Designing a minibinder for a Paenibacillus DUF2642 protein

How can a small protein grip a surface where greasy side chains lie among charges of both signs? On this DUF2642 domain-containing protein from Paenibacillus, the site spans helix and strand, and a binder must cover nonpolar patches without leaving buried polar groups unpaired.

Target: MTLLRFLLNEPLRRRIRLLQAELELLASRVEHLEHALDAASFPDSATRQQIEASIGLSIIIETTGSVIHGTLIAVHPDALEMVDESGRQVIVPAARITTIKL

Starting binder: MEKEMVGSGPEDLDYAVRFAIRMGEPQTFRFKLDKPVESEEEAEEILERFRDMAEVLNRFYNRRLGLDVEMEFEIKGDYIIITVYVERLEN

Backbone model:
Amino acid sequence: MTLLRFLLNEPLRRRIRLLQAELELLASRVEHLEHALDAASFPDSATRQQIEASIGLSIIIETTGSVIHGTLIAVHPDALEMVDESGRQVIVPAARITTIKL
Amino acid sequence: MEKEMVGSGPEDLDYAVRFAIRMGEPQTFRFKLDKPVESEEEAEEILERFRDMAEVLNRFYNRRLGLDVEMEFEIKGDYIIITVYVERLEN
């Protein structure tokens, strides 16, 4: 393959990479929607009210990759905001949450 | 101030953007990388993937919400530091 042929294909390769990134975004949004439809808790209004009542209190959040201990700071439409045991602010997307222990 | 976002790849950037839109001011996050970066070439490959997703997200939010979404990326140790700026596009 010559350098000229590579350079002529570069706009096409960039388009492919951008389409792949777009597919990743859409897949992530579909997964989020499917998780929200399957979940009986967050962010339905009854479960959200229970979690909101725990703002300022100790909370344990289990995610797909970790367990986070800390203090709940805020409840957002699609995430929880907390401070962990080391004083670090942590944002946990709702789609990553498997269990909330109040 | 930096916040840790639970997530580690370009597919998780949308969570950072949605948070920044909601807060109405620039936000800085850190995402933990899956593994330590071993070379400058590997670092640039990672940054390219994040910049590609940033371009997709900017076009998405331009079209859907009329927003300009810009991001800056820097790899520091085991983390990628992400700063998100959101402004309304002028008509």
């Amino acid at each position: 393959m010559t350098l000229l042929r590579f350079l002529l294909n570069e706009p096409l390769r960039r388009r492919i990479r951008l389409l792949q990134a777009e597919l990743e975004l859409l897949a992530s949004r579909v997964e989020h929607l499917e998780h929200a439809l399957d979940a009986a808790s967050f962010p339905d209004s009854a479960t959200r009210q229970q979690i909101e009542a725990s703002i300022g209190l100790s909370i344990i959040i289990e995610t797909t990759g970790s367990v986070i201990h800390g203090t709940l700071i805020a409840v957002h439409p699609d995430a929880l905001e907390m401070v962990d045991e080391s004083g670090r602010q942590v944002i946990v997307p709702a789609a990553r949450i498997t269990t909330i222990k109040l | 101030m930096e916040k840790e976002m639970v997530g580690s790849g370009p597919e998780d950037l949308d969570y950072a953007v949605r948070f920044a839109i909601r807060m109405g001011e620039p936000q800085t996050f850190r995402f933990k990388l899956d593994k330590p970066v071993e070379s400058e070439e590997e670092a640039e490959e990672i940054l390219e993937r994040f910049r590609d997703m940033a371009e997709v997200l900017n076009r998405f939010y331009n079209r859907r919400l009329g927003l300009d979404v810009e991001m800056e990326f820097e790899i520091k140790g085991d983390y990628i530091i992400i700063t998100v700026y959101v402004e309304r596009l002028e008509n």

All structures and binding outcomes here are computational estimates, and none has been measured. Each mutant is made from and compared with the current lead, initially the starting binder. Residues belong to the binder unless marked as the target's.

Problem: What follows from Glu4 to Gln, Tyr15 to Arg and Arg18 to Glu?

Solution: The mutant is predicted to be deleterious and has no reliable pose. Tyr15 lay against target Pro93, and Arg18 paired with target Asp78, which a glutamate might repel.

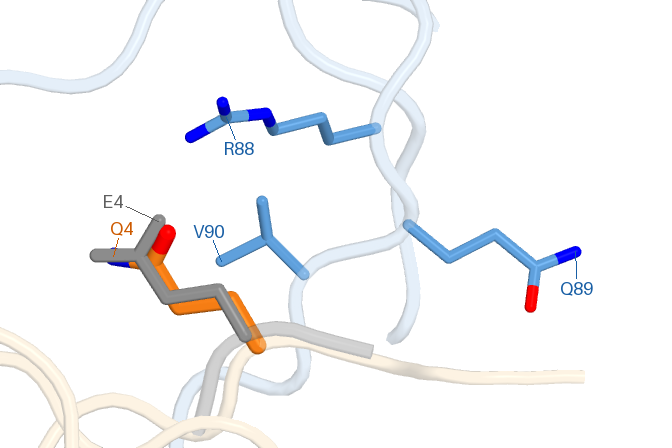
Glu4 to Gln near target Arg88, Gln89 and Val90, with the old side chain gray, the new orange and target residues blue. Dashes in these pictures mark polar contacts in a single prediction; the text counts only contacts that most of the models share.

Problem: How do Asp14 to Ala, Leu57 to Ile and Tyr79 to Gln fare?

Solution: They are predicted to be neutral, so the current lead stays. Ile57 preserves contact with target Leu25. Ala14 gives up a salt bridge to target Arg29, suggesting that this pair is dispensable.

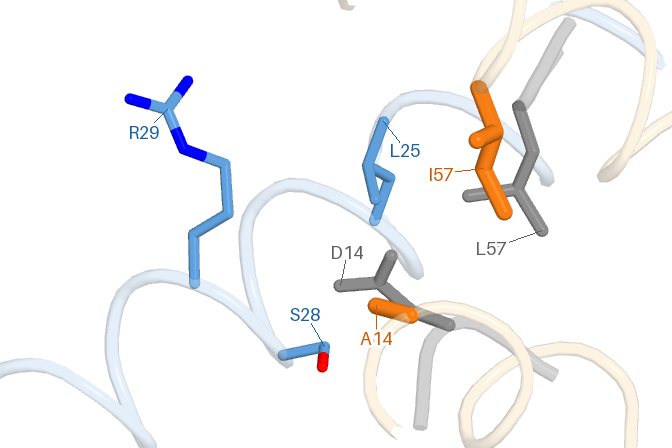
Asp14 to Ala and Leu57 to Ile near target Leu25, Ser28 and Arg29.

Problem: What about Glu4 to Pro, Glu11 to Lys, Glu48 to Leu and Met53 to Ile?

Solution: The set is predicted to be deleterious, with uncertain placement. In the first strand, Glu4 made backbone hydrogen bonds with target Gln89 and Ile91. Proline lacks an amide hydrogen and may disrupt that pairing.

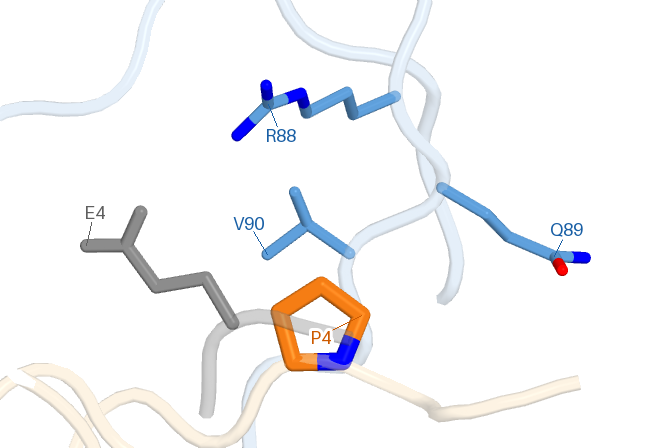
Glu4 to Pro near target Arg88, Gln89 and Val90.

Problem: What comes of Met5 to Gln, Met23 to Arg, Val56 to Lys and Phe60 to Asn?

Solution: These edits are predicted to be deleterious, and no clear pose emerges. Met5 covered target Ile91 and Pro93, while Val56 met target Leu18, Ala21 and Glu22. Polar replacements probably suit these largely nonpolar patches poorly.

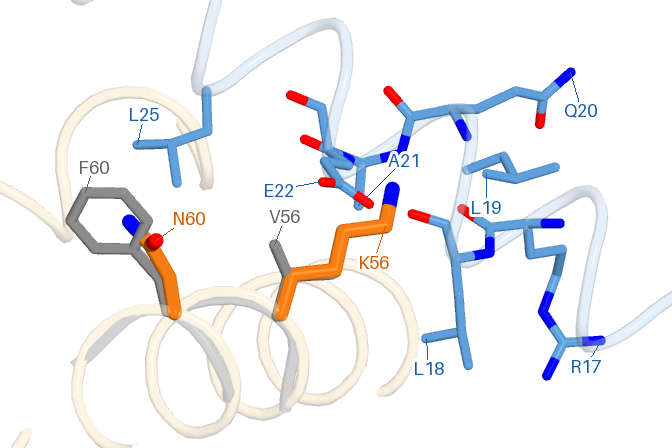
Val56 to Lys and Phe60 to Asn, superimposed on the current lead near target Leu18, Ala21, Glu22 and Leu25.

Problem: What do Glu4 to Ala and Phe19 to Ile do?

Solution: The pair is predicted to be deleterious, leaving the pose unresolved. Isoleucine may not replace the ring's packing against target His76 and Ile91, though alanine could also weaken the strand.

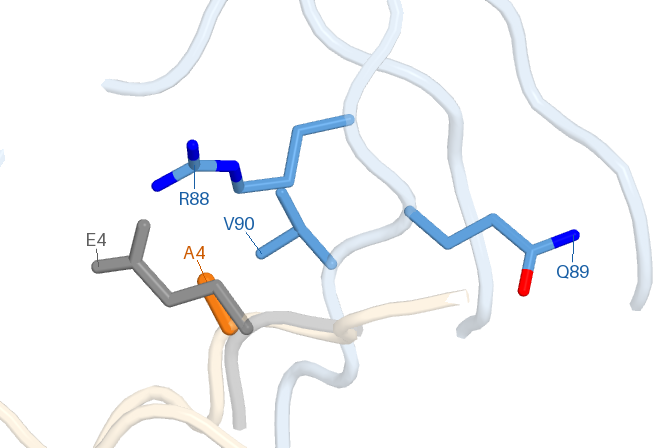
Glu4 to Ala near target Arg88, Gln89 and Val90.

Problem: How about Lys3 to Gln, Glu11 to Arg, Arg18 to Asn and Val56 to Tyr?

Solution: This mutant is predicted to be deleterious and cannot be placed reliably. Asn18 cannot keep the salt bridge to target Asp78, and Tyr56 may crowd the target helix.

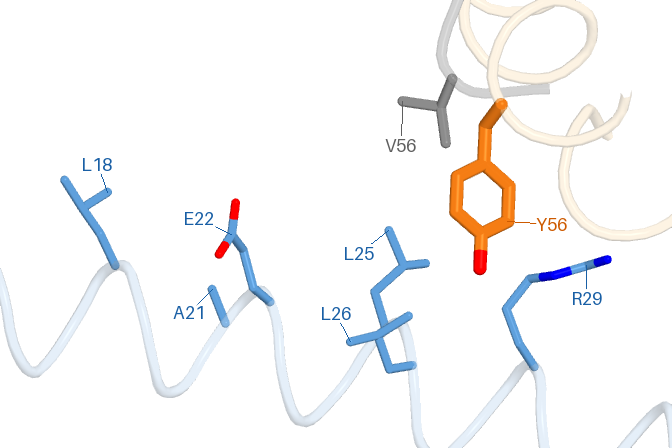
Val56 to Tyr near target Leu18, Ala21 and Glu22.

Problem: What follows from Glu4 to Asp and Phe19 to Trp?

Solution: The pair is predicted to be beneficial and enters the current lead. Asp4 keeps the backbone pairing and adds a salt bridge to target Arg88, despite nearby target Asp84. In the first helix, Trp19 retains target His76 and Ile91, and its larger ring also reaches target Ala79 and Glu81. Either edit could supply the gain.

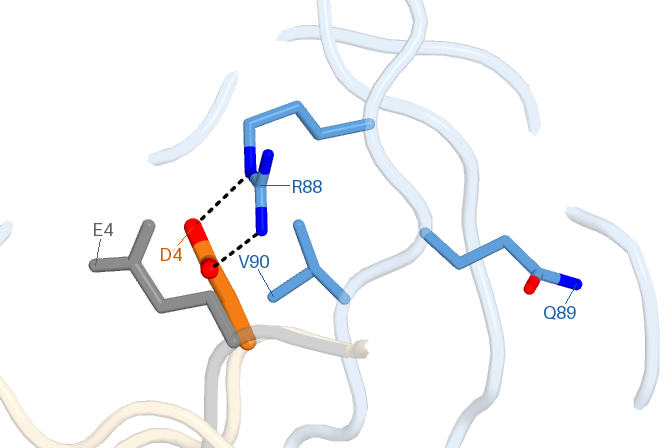
Glu4 to Asp near target Arg88, Gln89 and Val90.

Problem: How do Lys3 to Ala, Met5 to Phe and Asp14 to Tyr fare?

Solution: Together they are predicted to be beneficial and are carried forward. Tyr14 trades a salt bridge for broader packing along target Leu25, Ser28, Arg29 and His32, plausibly helping. Phe5 still covers target Ile91 and Pro93, Ala3 keeps target Gln89, and Tyr15 gains hydrogen bonds to target Ser28 and Glu31.

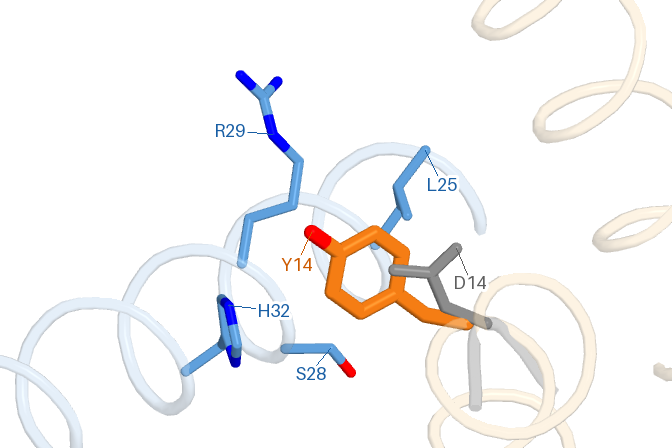
Asp14 to Tyr near target Leu25, Ser28, Arg29 and His32.

Problem: What about Phe5 to Met, Tyr15 to Lys, Trp19 to Glu and Glu55 to Arg?

Solution: The set is predicted to be strongly deleterious, with no dependable pose. Charges replace the packed rings at 15 and 19. Glu19 may also repel target Glu81, as Arg55 may repel target Arg14, formerly the partner of Glu55.

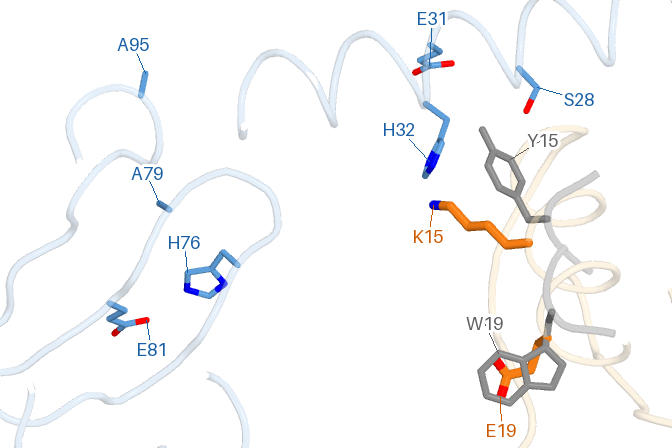
Tyr15 to Lys and Trp19 to Glu near target Glu31, His76, Glu81 and Ala95.

Problem: What comes of Ala3 to Arg, Arg18 to His, Arg30 to Gln and Glu55 to Asn?

Solution: They are predicted to be strongly deleterious, and placement is uncertain. Losing salt bridges from Arg18 to target Asp78 and Glu55 to target Arg14 may outweigh any relief of repulsion between Arg30 and target Arg88.

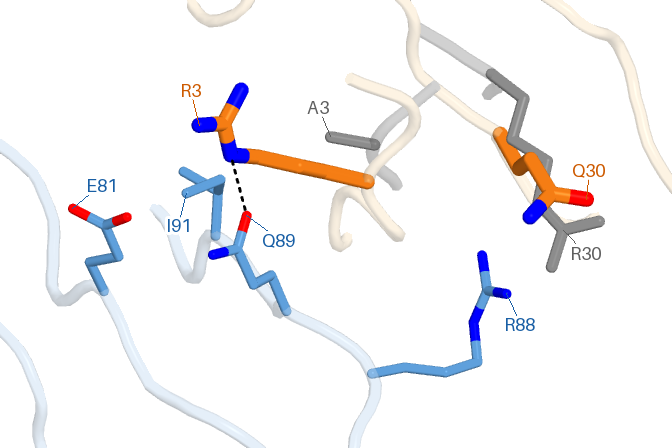
Ala3 to Arg and Arg30 to Gln near target Glu81, Arg88, Gln89 and Ile91.

Problem: What do Glu48 to Trp, Asp52 to Leu, Glu55 to Ile and Phe60 to Tyr do?

Solution: This mutant is predicted to be strongly beneficial and becomes the current lead. The second helix surrenders salt bridges to target Arg14 and Arg17, and the pose shifts. Trp48 now meets target Leu19, Tyr60 lies against target Val30 and Glu31, Leu52 only grazes the target, and Ile55 makes no lasting contact. Elsewhere, Glu11 leaves target Glu24 to pair with target Arg29. A greasier face may better match the target's leucine-rich helix, but no single edit can be credited.

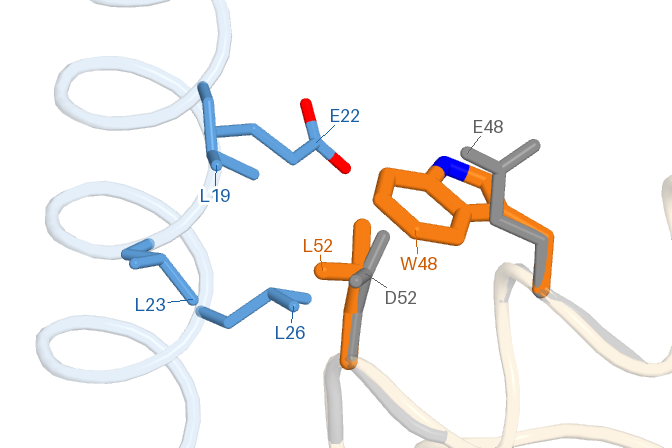
Asp52 to Leu and Glu48 to Trp, with the binders superimposed near target Leu19, Glu22, Leu23 and Leu26.

Problem: How about Glu2 to Tyr, Gly7 to Arg and Arg18 to Asp?

Solution: The combination is predicted to be strongly deleterious and yields no trustworthy pose. Arg18 bridged target Glu34 and Asp78, both likely to repel aspartate. Arg7 may also bring positive charge near target Arg96.

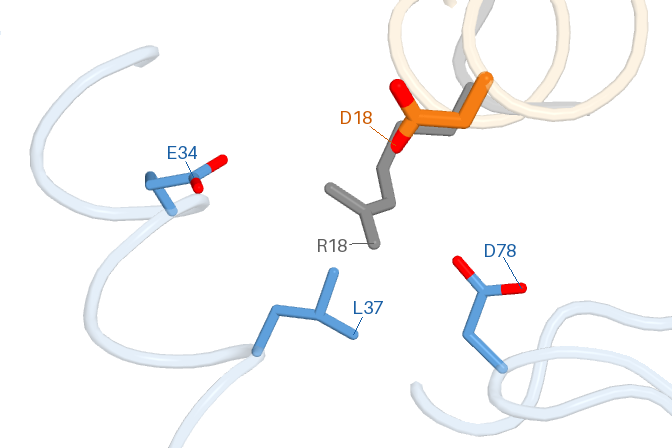
Arg18 to Asp, superimposed on the current lead near target Glu34, Leu37 and Asp78.

Problem: What follows from Ser8 to Glu, Tyr14 to Arg, Arg18 to Tyr and Met53 to Leu?

Solution: These edits are predicted to be strongly deleterious, with the pose unresolved. Tyr14 covered target Val30, Leu33 and Leu37 and hydrogen-bonded to target Glu34. Losing that ring and the salt bridges of Arg18 is a plausible cause.

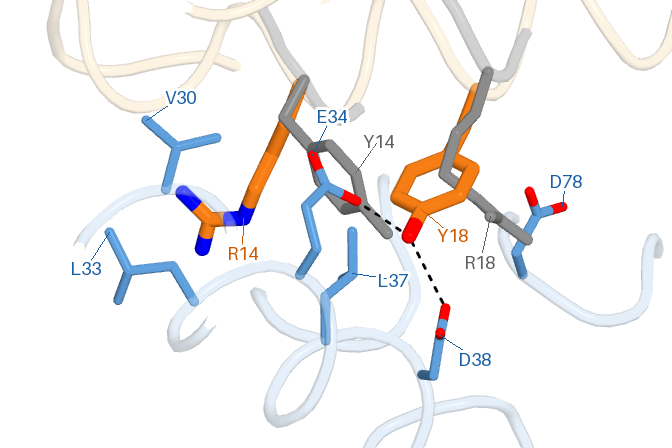
Tyr14 to Arg and Arg18 to Tyr near target Val30, Glu34, Leu37 and Asp78.

Problem: How do Tyr14 to Ser, Met23 to His and Leu52 to Val fare?

Solution: They are predicted to be strongly deleterious. Val52 meets target Leu26, but little Ser14 merely brushes target Leu37, and Arg18 loses target Glu34. The missing ring probably matters most, since position 23 remains peripheral.

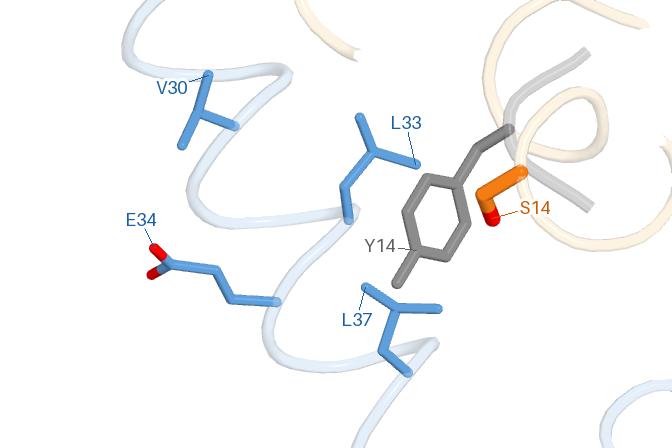
Tyr14 to Ser near target Val30, Leu33, Glu34 and Leu37.

Problem: What comes of Glu2 to Phe and Leu57 to Thr?

Solution: The pair is predicted to be strongly deleterious. Phe2 keeps the backbone hydrogen bond to target Arg88, but smaller, polar Thr57 loses target Val30. The binder shifts, parting Tyr14 from that valine and Glu11 from target Arg29, so Leu57 may help seat both helices.

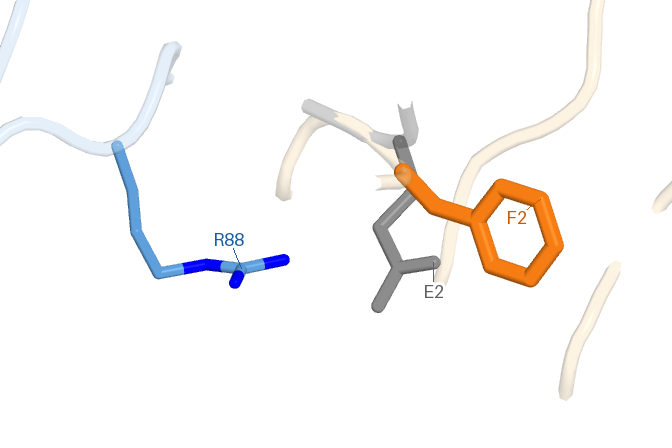
Glu2 to Phe near target Arg88.

Problem: What about Asp4 to Tyr, Arg22 to Met, Ile55 to Tyr and Arg59 to Gln?

Solution: The mutant is predicted to be strongly deleterious. Backbone pairing survives, but the salt bridges from Asp4 to target Arg88 and Arg22 to target Asp78 vanish. New packing of Met22 against target His76 and Tyr55 against target Leu23 apparently cannot compensate.

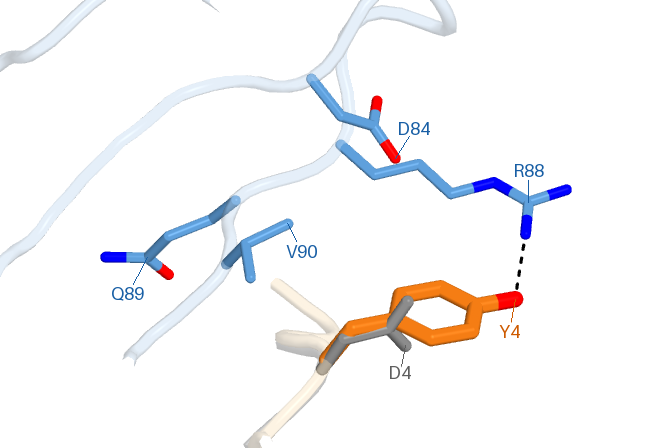
Asp4 to Tyr near target Asp84, Arg88, Gln89 and Val90.

Problem: What do Ala3 to Val, Phe29 to His, Arg30 to Pro and Arg59 to Lys do?

Solution: They are predicted to be strongly deleterious, without a reliable pose. Proline may distort the second strand, where Phe29 touched target Ile91 and Arg30 lay against target Arg88.

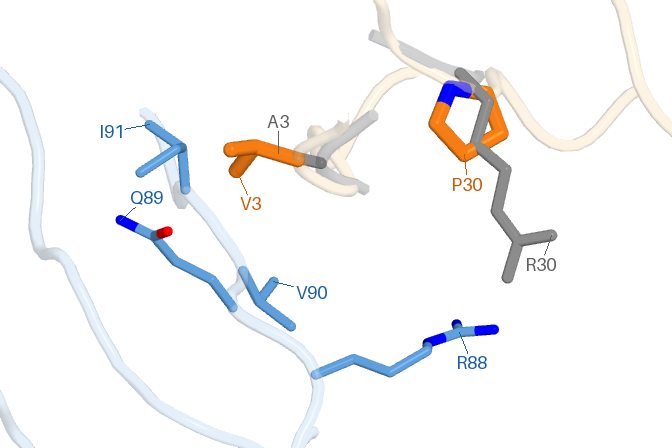
Ala3 to Val and Arg30 to Pro near target Arg88, Gln89 and Ile91.

Problem: How about Phe5 to Tyr, Ser8 to Ala and Tyr60 to Phe?

Solution: The set is predicted to be strongly deleterious, with uncertain placement. A hydroxyl at position 5 may fit poorly against target Ile91 and Pro93, but the contacts do not clearly explain so large an effect.

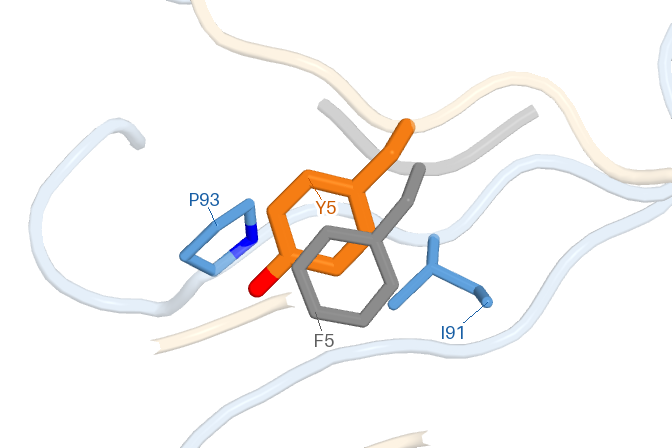
Phe5 to Tyr near target Ile91 and Pro93.

The best design, predicted to bind far better than the start, carries Ala3, Asp4, Phe5, Tyr14, Trp19, Trp48, Leu52, Ile55 and Tyr60.

Final binder: MEADFVGSGPEDLYYAVRWAIRMGEPQTFRFKLDKPVESEEEAEEILWRFRLMAIVLNRYYNRRLGLDVEMEFEIKGDYIIITVYVERLEN

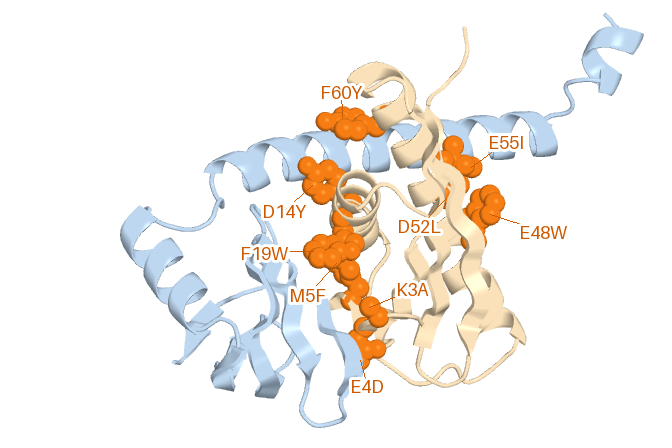
The final complex, with the target pale blue, the binder pale orange and side chains differing from the start as orange spheres.

Because edits came in groups, individual preferences remain inferences. The predictions favor a first strand whose backbone pairs with target Gln89 and Ile91, with a short acid at 4 for target Arg88 and a nonpolar side chain at 5. In the first helix, they favor aromatic rings at 14, 15 and 19, an acid at 11 for target Arg29, and arginines at 18 and 22 for target Asp78. In the second, they favor a largely hydrophobic face at 48, 53, 56, 57 and 60, along the target helix from Leu19 to Glu31. They argue against proline in the contacting strands, small or charged replacements for the packed rings, polar residues at 57, and loss of the positive charge at 18.